Mutating a nanobody against a hemerythrin family protein

The target, a hemerythrin family protein from Acidobacteriota (possibly one domain of it): MAFIKWNPKFGVGVNIIDTQHQELFDRVNALFDAMQAGRGKDEIGQTLAFLARYTGEHFKTEEDLMQKSAYPGYKDHKAVHDDLTRKVLELQGKLDKGSQMLSLPVMHFLRDWLSHHISEEDKKLAAHLNQAGAH

The starting binder, a 120-residue nanobody: QVQLQESGGGLVQAGGSLRLSCAASGSVRSILLTDWDRQAPGKQRELVATISSRGASEYADSVKGRFTISRDNAKNTVYLQMNSLKPEDTAVYYCNAMISTRSRRLNDYWGQGTQVTVSS

The site is almost entirely helical. One stretch of the target runs from Ala79 to Glu90 and includes the charged Asp83, Arg86 and Lys87. Another, following the loop residue Ser103, presents Leu104, Pro105, His108, Phe109, Asp112, Trp113 and His116, then Glu120 and Glu121. The binder's CDR2 sits near target Pro105 and His108, CDR1 reaches target Phe109 and Glu120, and CDR3 spans both stretches.

Numbering is sequential along each chain, with no antibody scheme. Every structure and binding effect here is a model prediction, and none is an experimental finding. Each variant is built on and compared with the best design so far, which I call the reference. All mutations are in the binder.

The Ser57→Asn variant is predicted to lose affinity. This CDR2 residue only grazes target Pro105, as either serine or asparagine, so the contacts don't explain the loss. The starting design remains the reference.

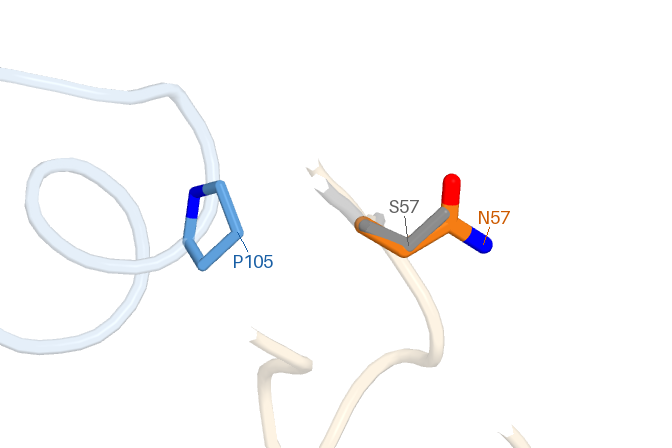
Ser57→Asn beside target Pro105, with the old side chain in gray, the new one in orange and target residues in blue. These views use one predicted model apiece and draw its polar contacts as dashes; the text follows the consensus of the predictions, so the two can differ.

The Ser52→Trp plus Asp108→His mutant should bind the target far less avidly than the reference. In CDR2, Ser52 lies against target Pro105 and His108 and hydrogen bonds to the histidine. In CDR3, the binder's Asp108 forms a salt bridge with target Lys87. The variant has no reliable pose. Crowding by the indole and loss of the charge pair are both plausible causes, but this variant can't separate them.

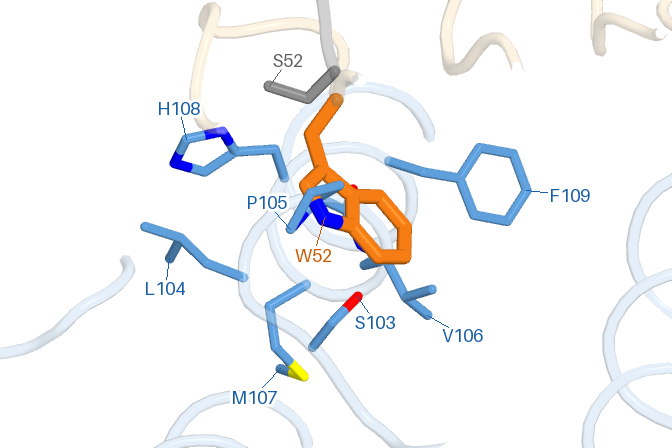
Ser52→Trp laid onto the earlier pose, near target Pro105, His108 and Phe109.

Against the reference, Leu33→Pro with Arg104→Gln likely loses on binding by a wide margin. Leu33 in CDR1 rests on target Pro105, and the binder's Arg104 in CDR3 pairs with target Glu120 and Glu121. The model can't place the variant with confidence. Proline restricts the backbone and glutamine has no charge to offer the glutamates, so either or both could be responsible.

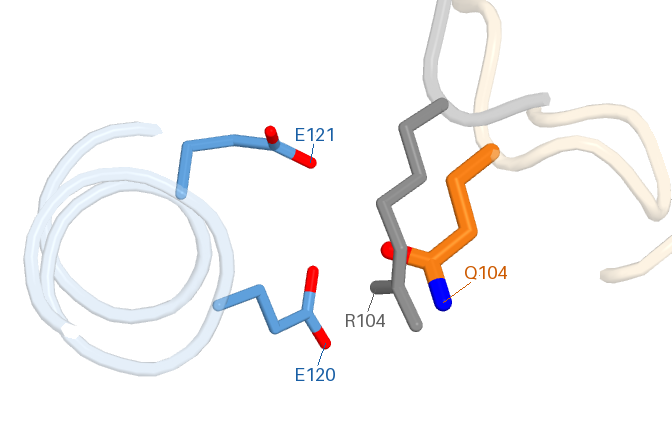
Arg104→Gln laid onto the earlier pose, beside target Glu120 and Glu121.

For this binder, Arg105→Pro is predicted to hinder binding. The CDR3 arginine lies along target Ala79 and Asp83 and forms a salt bridge with the aspartate. Proline instead touches target Val80 and Glu121 in a shifted pose. The binder's Leu32 and Leu33 pick up some packing, but its Arg104 loses the salt bridges to target Glu120 and Glu121. My reading is that the new packing can't repay the lost charge pairs.

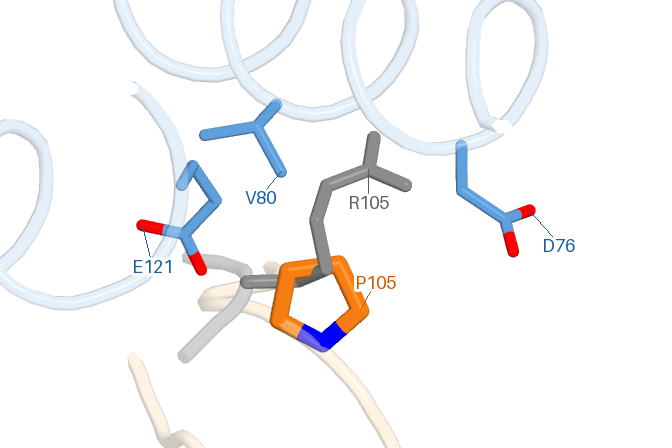
Arg105→Pro with the old binder laid onto the new pose, near target Asp76, Val80 and Glu121.

The Ser52→Arg variant suffers a large loss of predicted affinity. Serine fits against target Pro105 and His108 with a hydrogen bond, whereas arginine yields no trustworthy pose. This mutation comes alone, so position 52 is sensitive in its own right, probably because there is little room for a long, charged side chain.

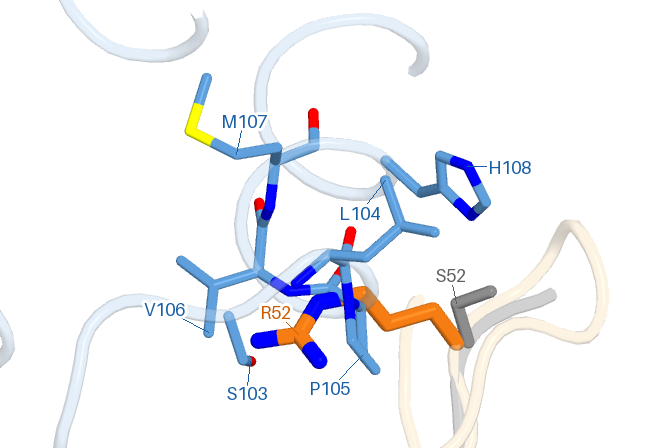
Ser52→Arg laid onto the earlier pose, beside target residues Ser103 through His108.

The Asp108→Trp mutant should bind less avidly than the reference. The binder's aspartate pairs with target Lys87, despite the like charge of target Glu90 nearby. Tryptophan packs against target Asp83, Lys87 and Phe109, and the pose moves. The binder's Asp35 takes over the bridge to Lys87, but its Met98 leaves that lysine, its Leu32 leaves target Phe109, and its Arg104 loses target Glu121. The big ring seems to make its contacts at its neighbors' expense.

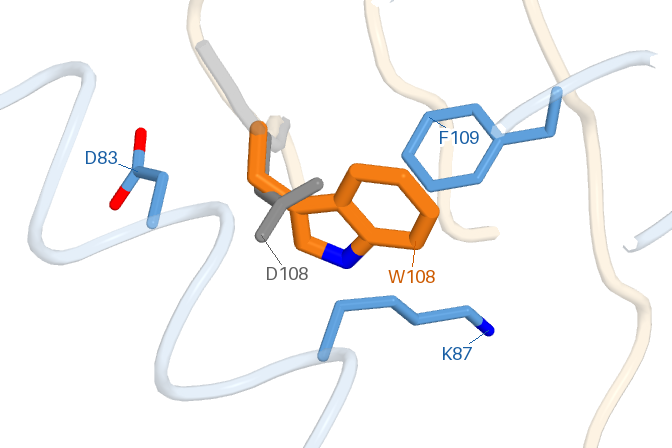
Asp108→Trp with the old binder laid onto the new pose, beside target Asp83, Lys87 and Phe109.

Against the reference, Ile51→Trp with Ala56→Asp likely loses heavily on binding. Both positions are in CDR2, where Ile51 just brushes target Pro105 and Ala56 sits on target Leu104. No dependable pose emerges. A carboxylate is a poor partner for leucine, and tryptophan could distort the loop, but neither is tested alone.

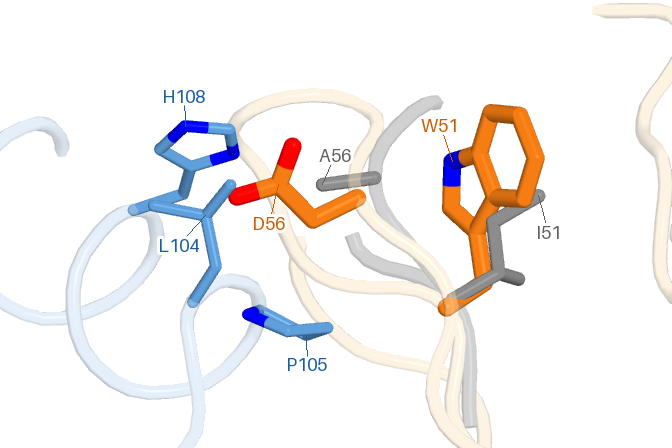
Ala56→Asp and Ile51→Trp laid onto the earlier pose, near target Leu104, Pro105 and His108.

For this binder, Ser30→Ile with Arg54→Ser is expected to hinder binding severely. Ser30 in CDR1 has no consistent target contact. Arg54 in CDR2 lies against target His108 and forms a salt bridge with target Asp112, though it is also close to target Arg111. The variant's placement is uncertain. Only the arginine has clear contacts to lose, but that doesn't establish which mutation is responsible.

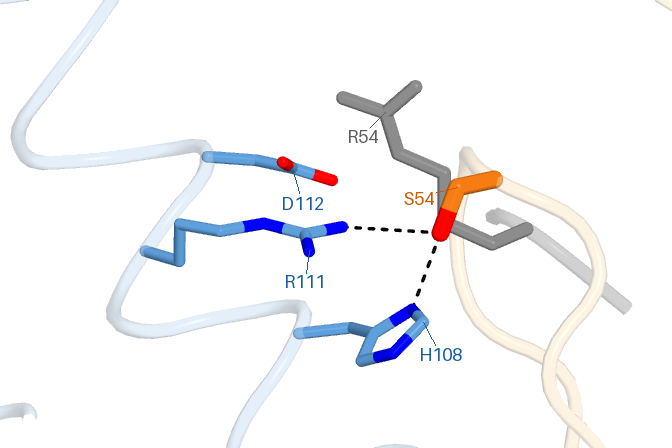
Arg54→Ser from the double mutant, with target His108, Arg111 and Asp112.

The variant with Arg54→Ser alone loses predicted affinity, though less than the double mutant. Again the model finds no convincing pose. Serine can't reproduce the salt bridge to target Asp112, which suggests that the arginine's contacts outweigh any repulsion from target Arg111. The comparison also suggests that Ile30 adds to the damage in this background.

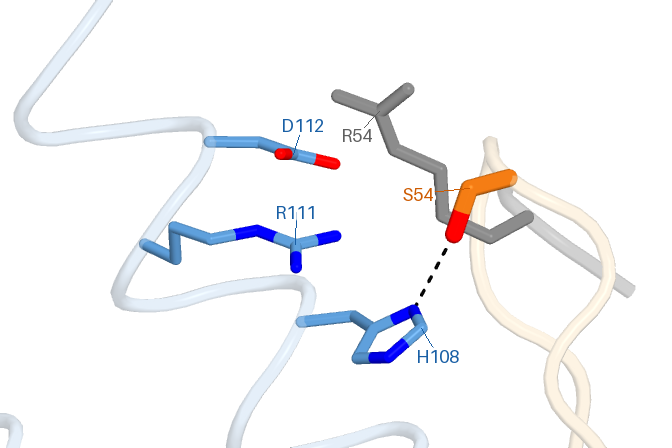
Arg54→Ser alone, with target His108, Arg111 and Asp112.

The Ser52→Thr mutant should bind far less avidly than the reference. Threonine keeps the hydroxyl and adds only a methyl group, yet the serine's fit against target Pro105 and His108 gives way to an unresolved pose. I infer that the space is tight enough for even a beta branch to interfere.

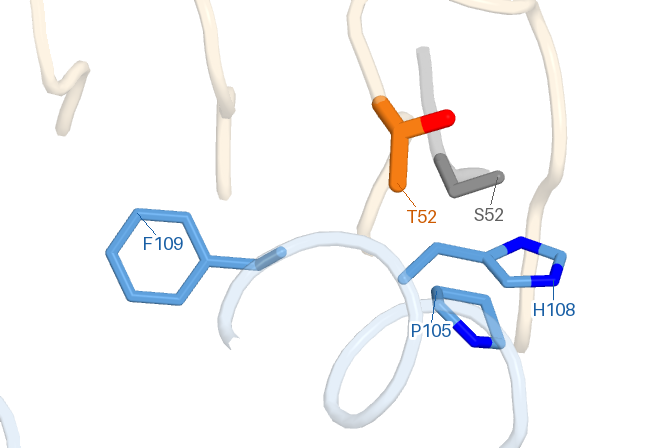
Ser52→Thr near target Pro105, His108 and Phe109.

Against the reference, Leu32→Asp with Leu33→Asn likely loses badly on binding. These CDR1 leucines cover target Phe109 and Pro105 respectively, and the variant can't be placed reliably. Polar groups pay to shed their water and get little back from nonpolar rings, which may explain the result for the pair. None of the mutations so far is kept.

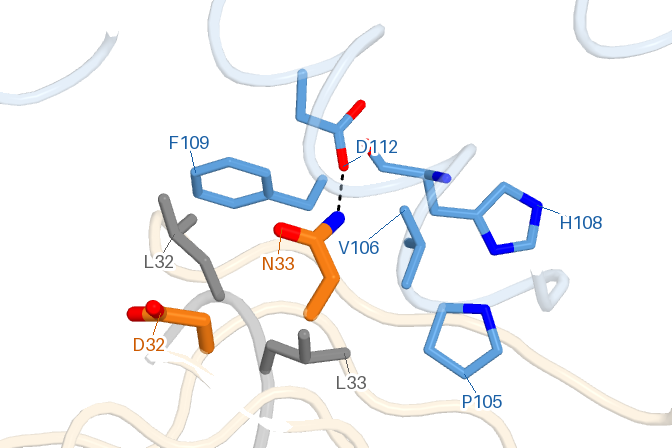
Leu33→Asn and Leu32→Asp near target Pro105, Phe109 and Asp112.

For this binder, Arg29→Ser is predicted to help binding greatly. The CDR1 arginine forms a salt bridge with target Glu120, while serine makes no lasting contact. Meanwhile the binder's Arg104 gains a hydrogen bond to target His116 and packs against both that histidine and target Glu121. Both arginines had been pairing with Glu120, so removing one may relieve crowding of positive charge and let the other settle. A salt bridge need not be a net benefit. This variant becomes the reference.

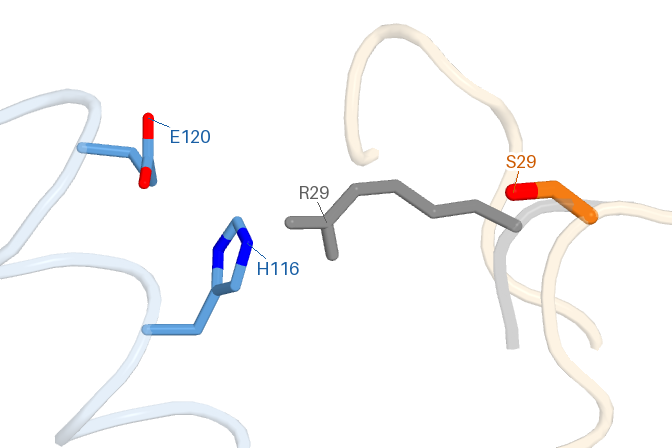
Arg29→Ser near target His116 and Glu120.

The Leu32→Phe variant gains predicted affinity. Leucine packs against target Phe109, while phenylalanine also reaches target Asp112, Trp113 and His116. The binder's Ser53 regains its hydrogen bond to Asp112 and its Ala56 picks up target Pro105, although its Leu106 loses contact with Trp113. The larger, flat ring probably covers this aromatic patch more fully. Phe32 joins Ser29 in the reference.

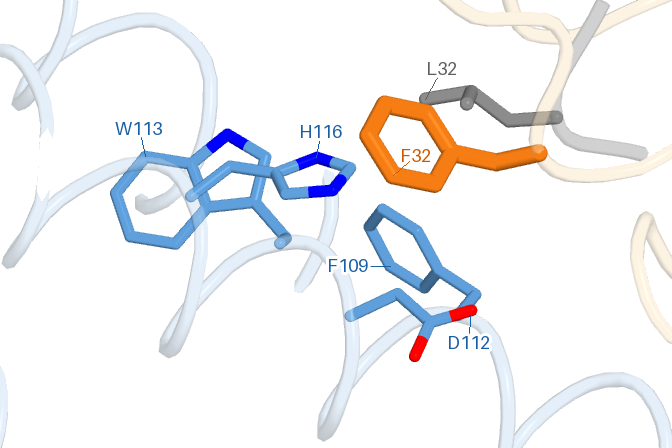
Leu32→Phe with target Phe109, Asp112, Trp113 and His116.

The Arg54→Ser mutant, now made on this updated background, should bind less avidly than the reference. This time there is a pose to inspect. Serine hydrogen bonds to target His108, but the arginine's packing there and its salt bridge to target Asp112 are gone. The binder's Ala56 trades target Pro105 for His108. The hydrogen bond appears to be an inadequate substitute, and Arg54 stays.

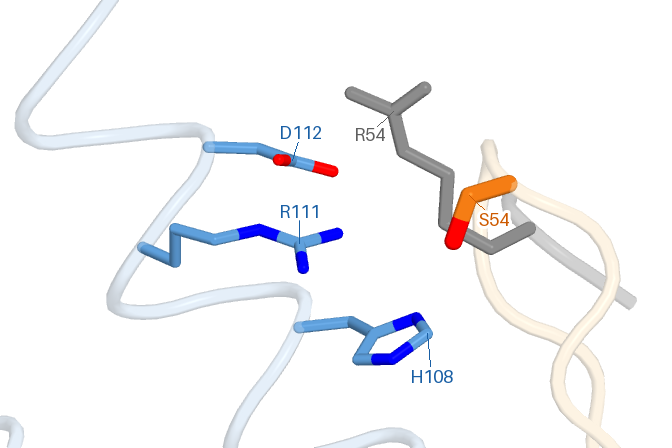
Arg54→Ser on the updated background, with target His108, Arg111 and Asp112.

Against the reference, Ser53→Asn likely ties on binding. Either residue at this CDR2 position hydrogen bonds to target Asp112, so a small polar group seems to be enough. The reference keeps serine.

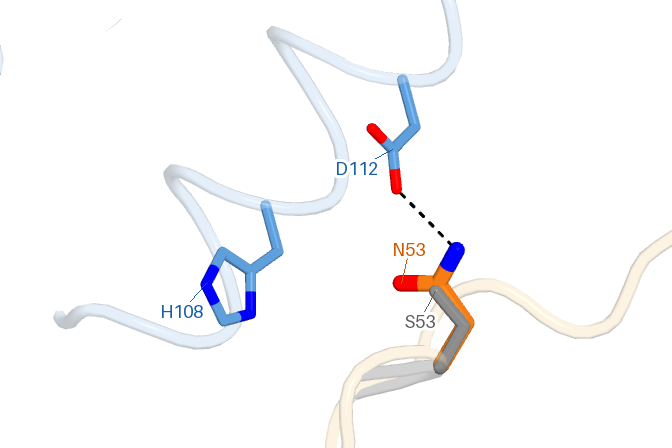
Ser53→Asn near target His108 and Asp112.

For this binder, Ser30→Ile with Met98→Leu is predicted to help binding. Ser30 only skims target His116, whereas isoleucine packs against it. In CDR3, Leu98 keeps methionine's contacts with target Lys87 and Phe109. The binder's Leu106 leaves Lys87 and gains target Leu84 and Trp113. Better nonpolar packing is a reasonable explanation, but the credit belongs to the pair, and Ile30 was previously part of a losing combination. Both mutations enter the reference.

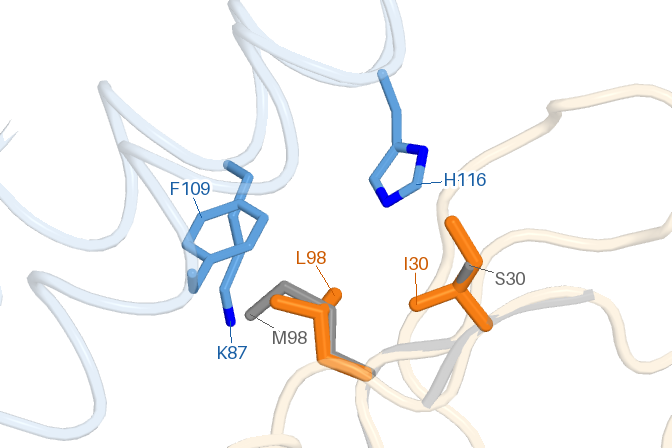
Met98→Leu and Ser30→Ile with target Lys87, Phe109 and His116.

The Ile30→Leu plus Ser52→Thr variant loses a great deal of predicted affinity. Leu30 hardly reaches target His116. Thr52 still touches target Pro105 and His108 but lacks serine's hydrogen bond. The binder's Arg54 comes off His108 and its Ala56 comes off target Leu104 and Pro105, while its Arg105 gains packing on target Asp83. The loosening of CDR2 fits the earlier result for threonine alone, though Leu30 may contribute too. Neither mutation is kept.

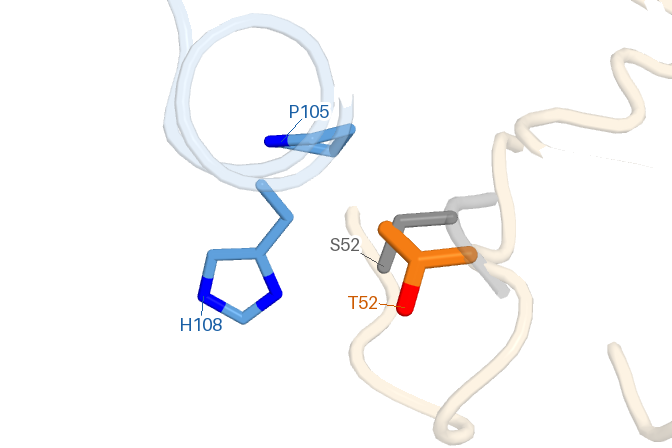
Ser52→Thr from the double mutant, with target Pro105 and His108.

The best design overall carries Arg29→Ser, Ser30→Ile, Leu32→Phe and Met98→Leu. It is predicted to bind far better than the starting nanobody, and its interface is modelled with confidence.

Its sequence: QVQLQESGGGLVQAGGSLRLSCAASGSVSIIFLTDWDRQAPGKQRELVATISSRGASEYADSVKGRFTISRDNAKNTVYLQMNSLKPEDTAVYYCNALISTRSRRLNDYWGQGTQVTVSS

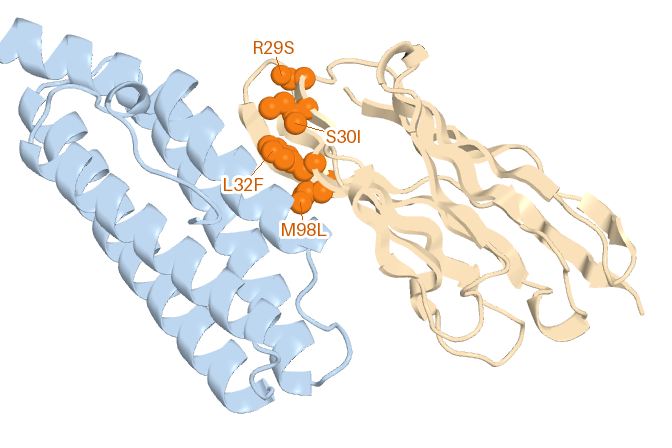
The final complex, with the target in pale blue, the binder in pale orange and the side chains that differ from the start as orange spheres.

For this target, the predictions favor a nonpolar center with well-placed polar contacts around it. The clearest preference in that center is an aromatic ring at binder position 32, against target Phe109 and Trp113. The binder's Leu33 and Leu106 add to this packing, and Leu106 also makes backbone hydrogen bonds to target Asp83 and Arg86. Ile30 on target His116 and Leu98 on target Lys87 and Phe109 are favored as a pair.

In CDR2, the predictions favor serine at 52 against target Pro105 and His108, serine or asparagine at 53 and arginine at 54 for target Asp112, and serine over asparagine at 57. In CDR3, the best design retains Arg104 for target Glu121, Arg105 for target Asp83 and Asp108 for target Lys87.

They disfavor every larger residue tried at binder position 52, even threonine, as well as polar replacements at 32 and 33 together, proline at 105 and tryptophan at 108. They also favor serine over arginine at 29, where a second positive charge aimed at target Glu120 appears to cost more than it brings.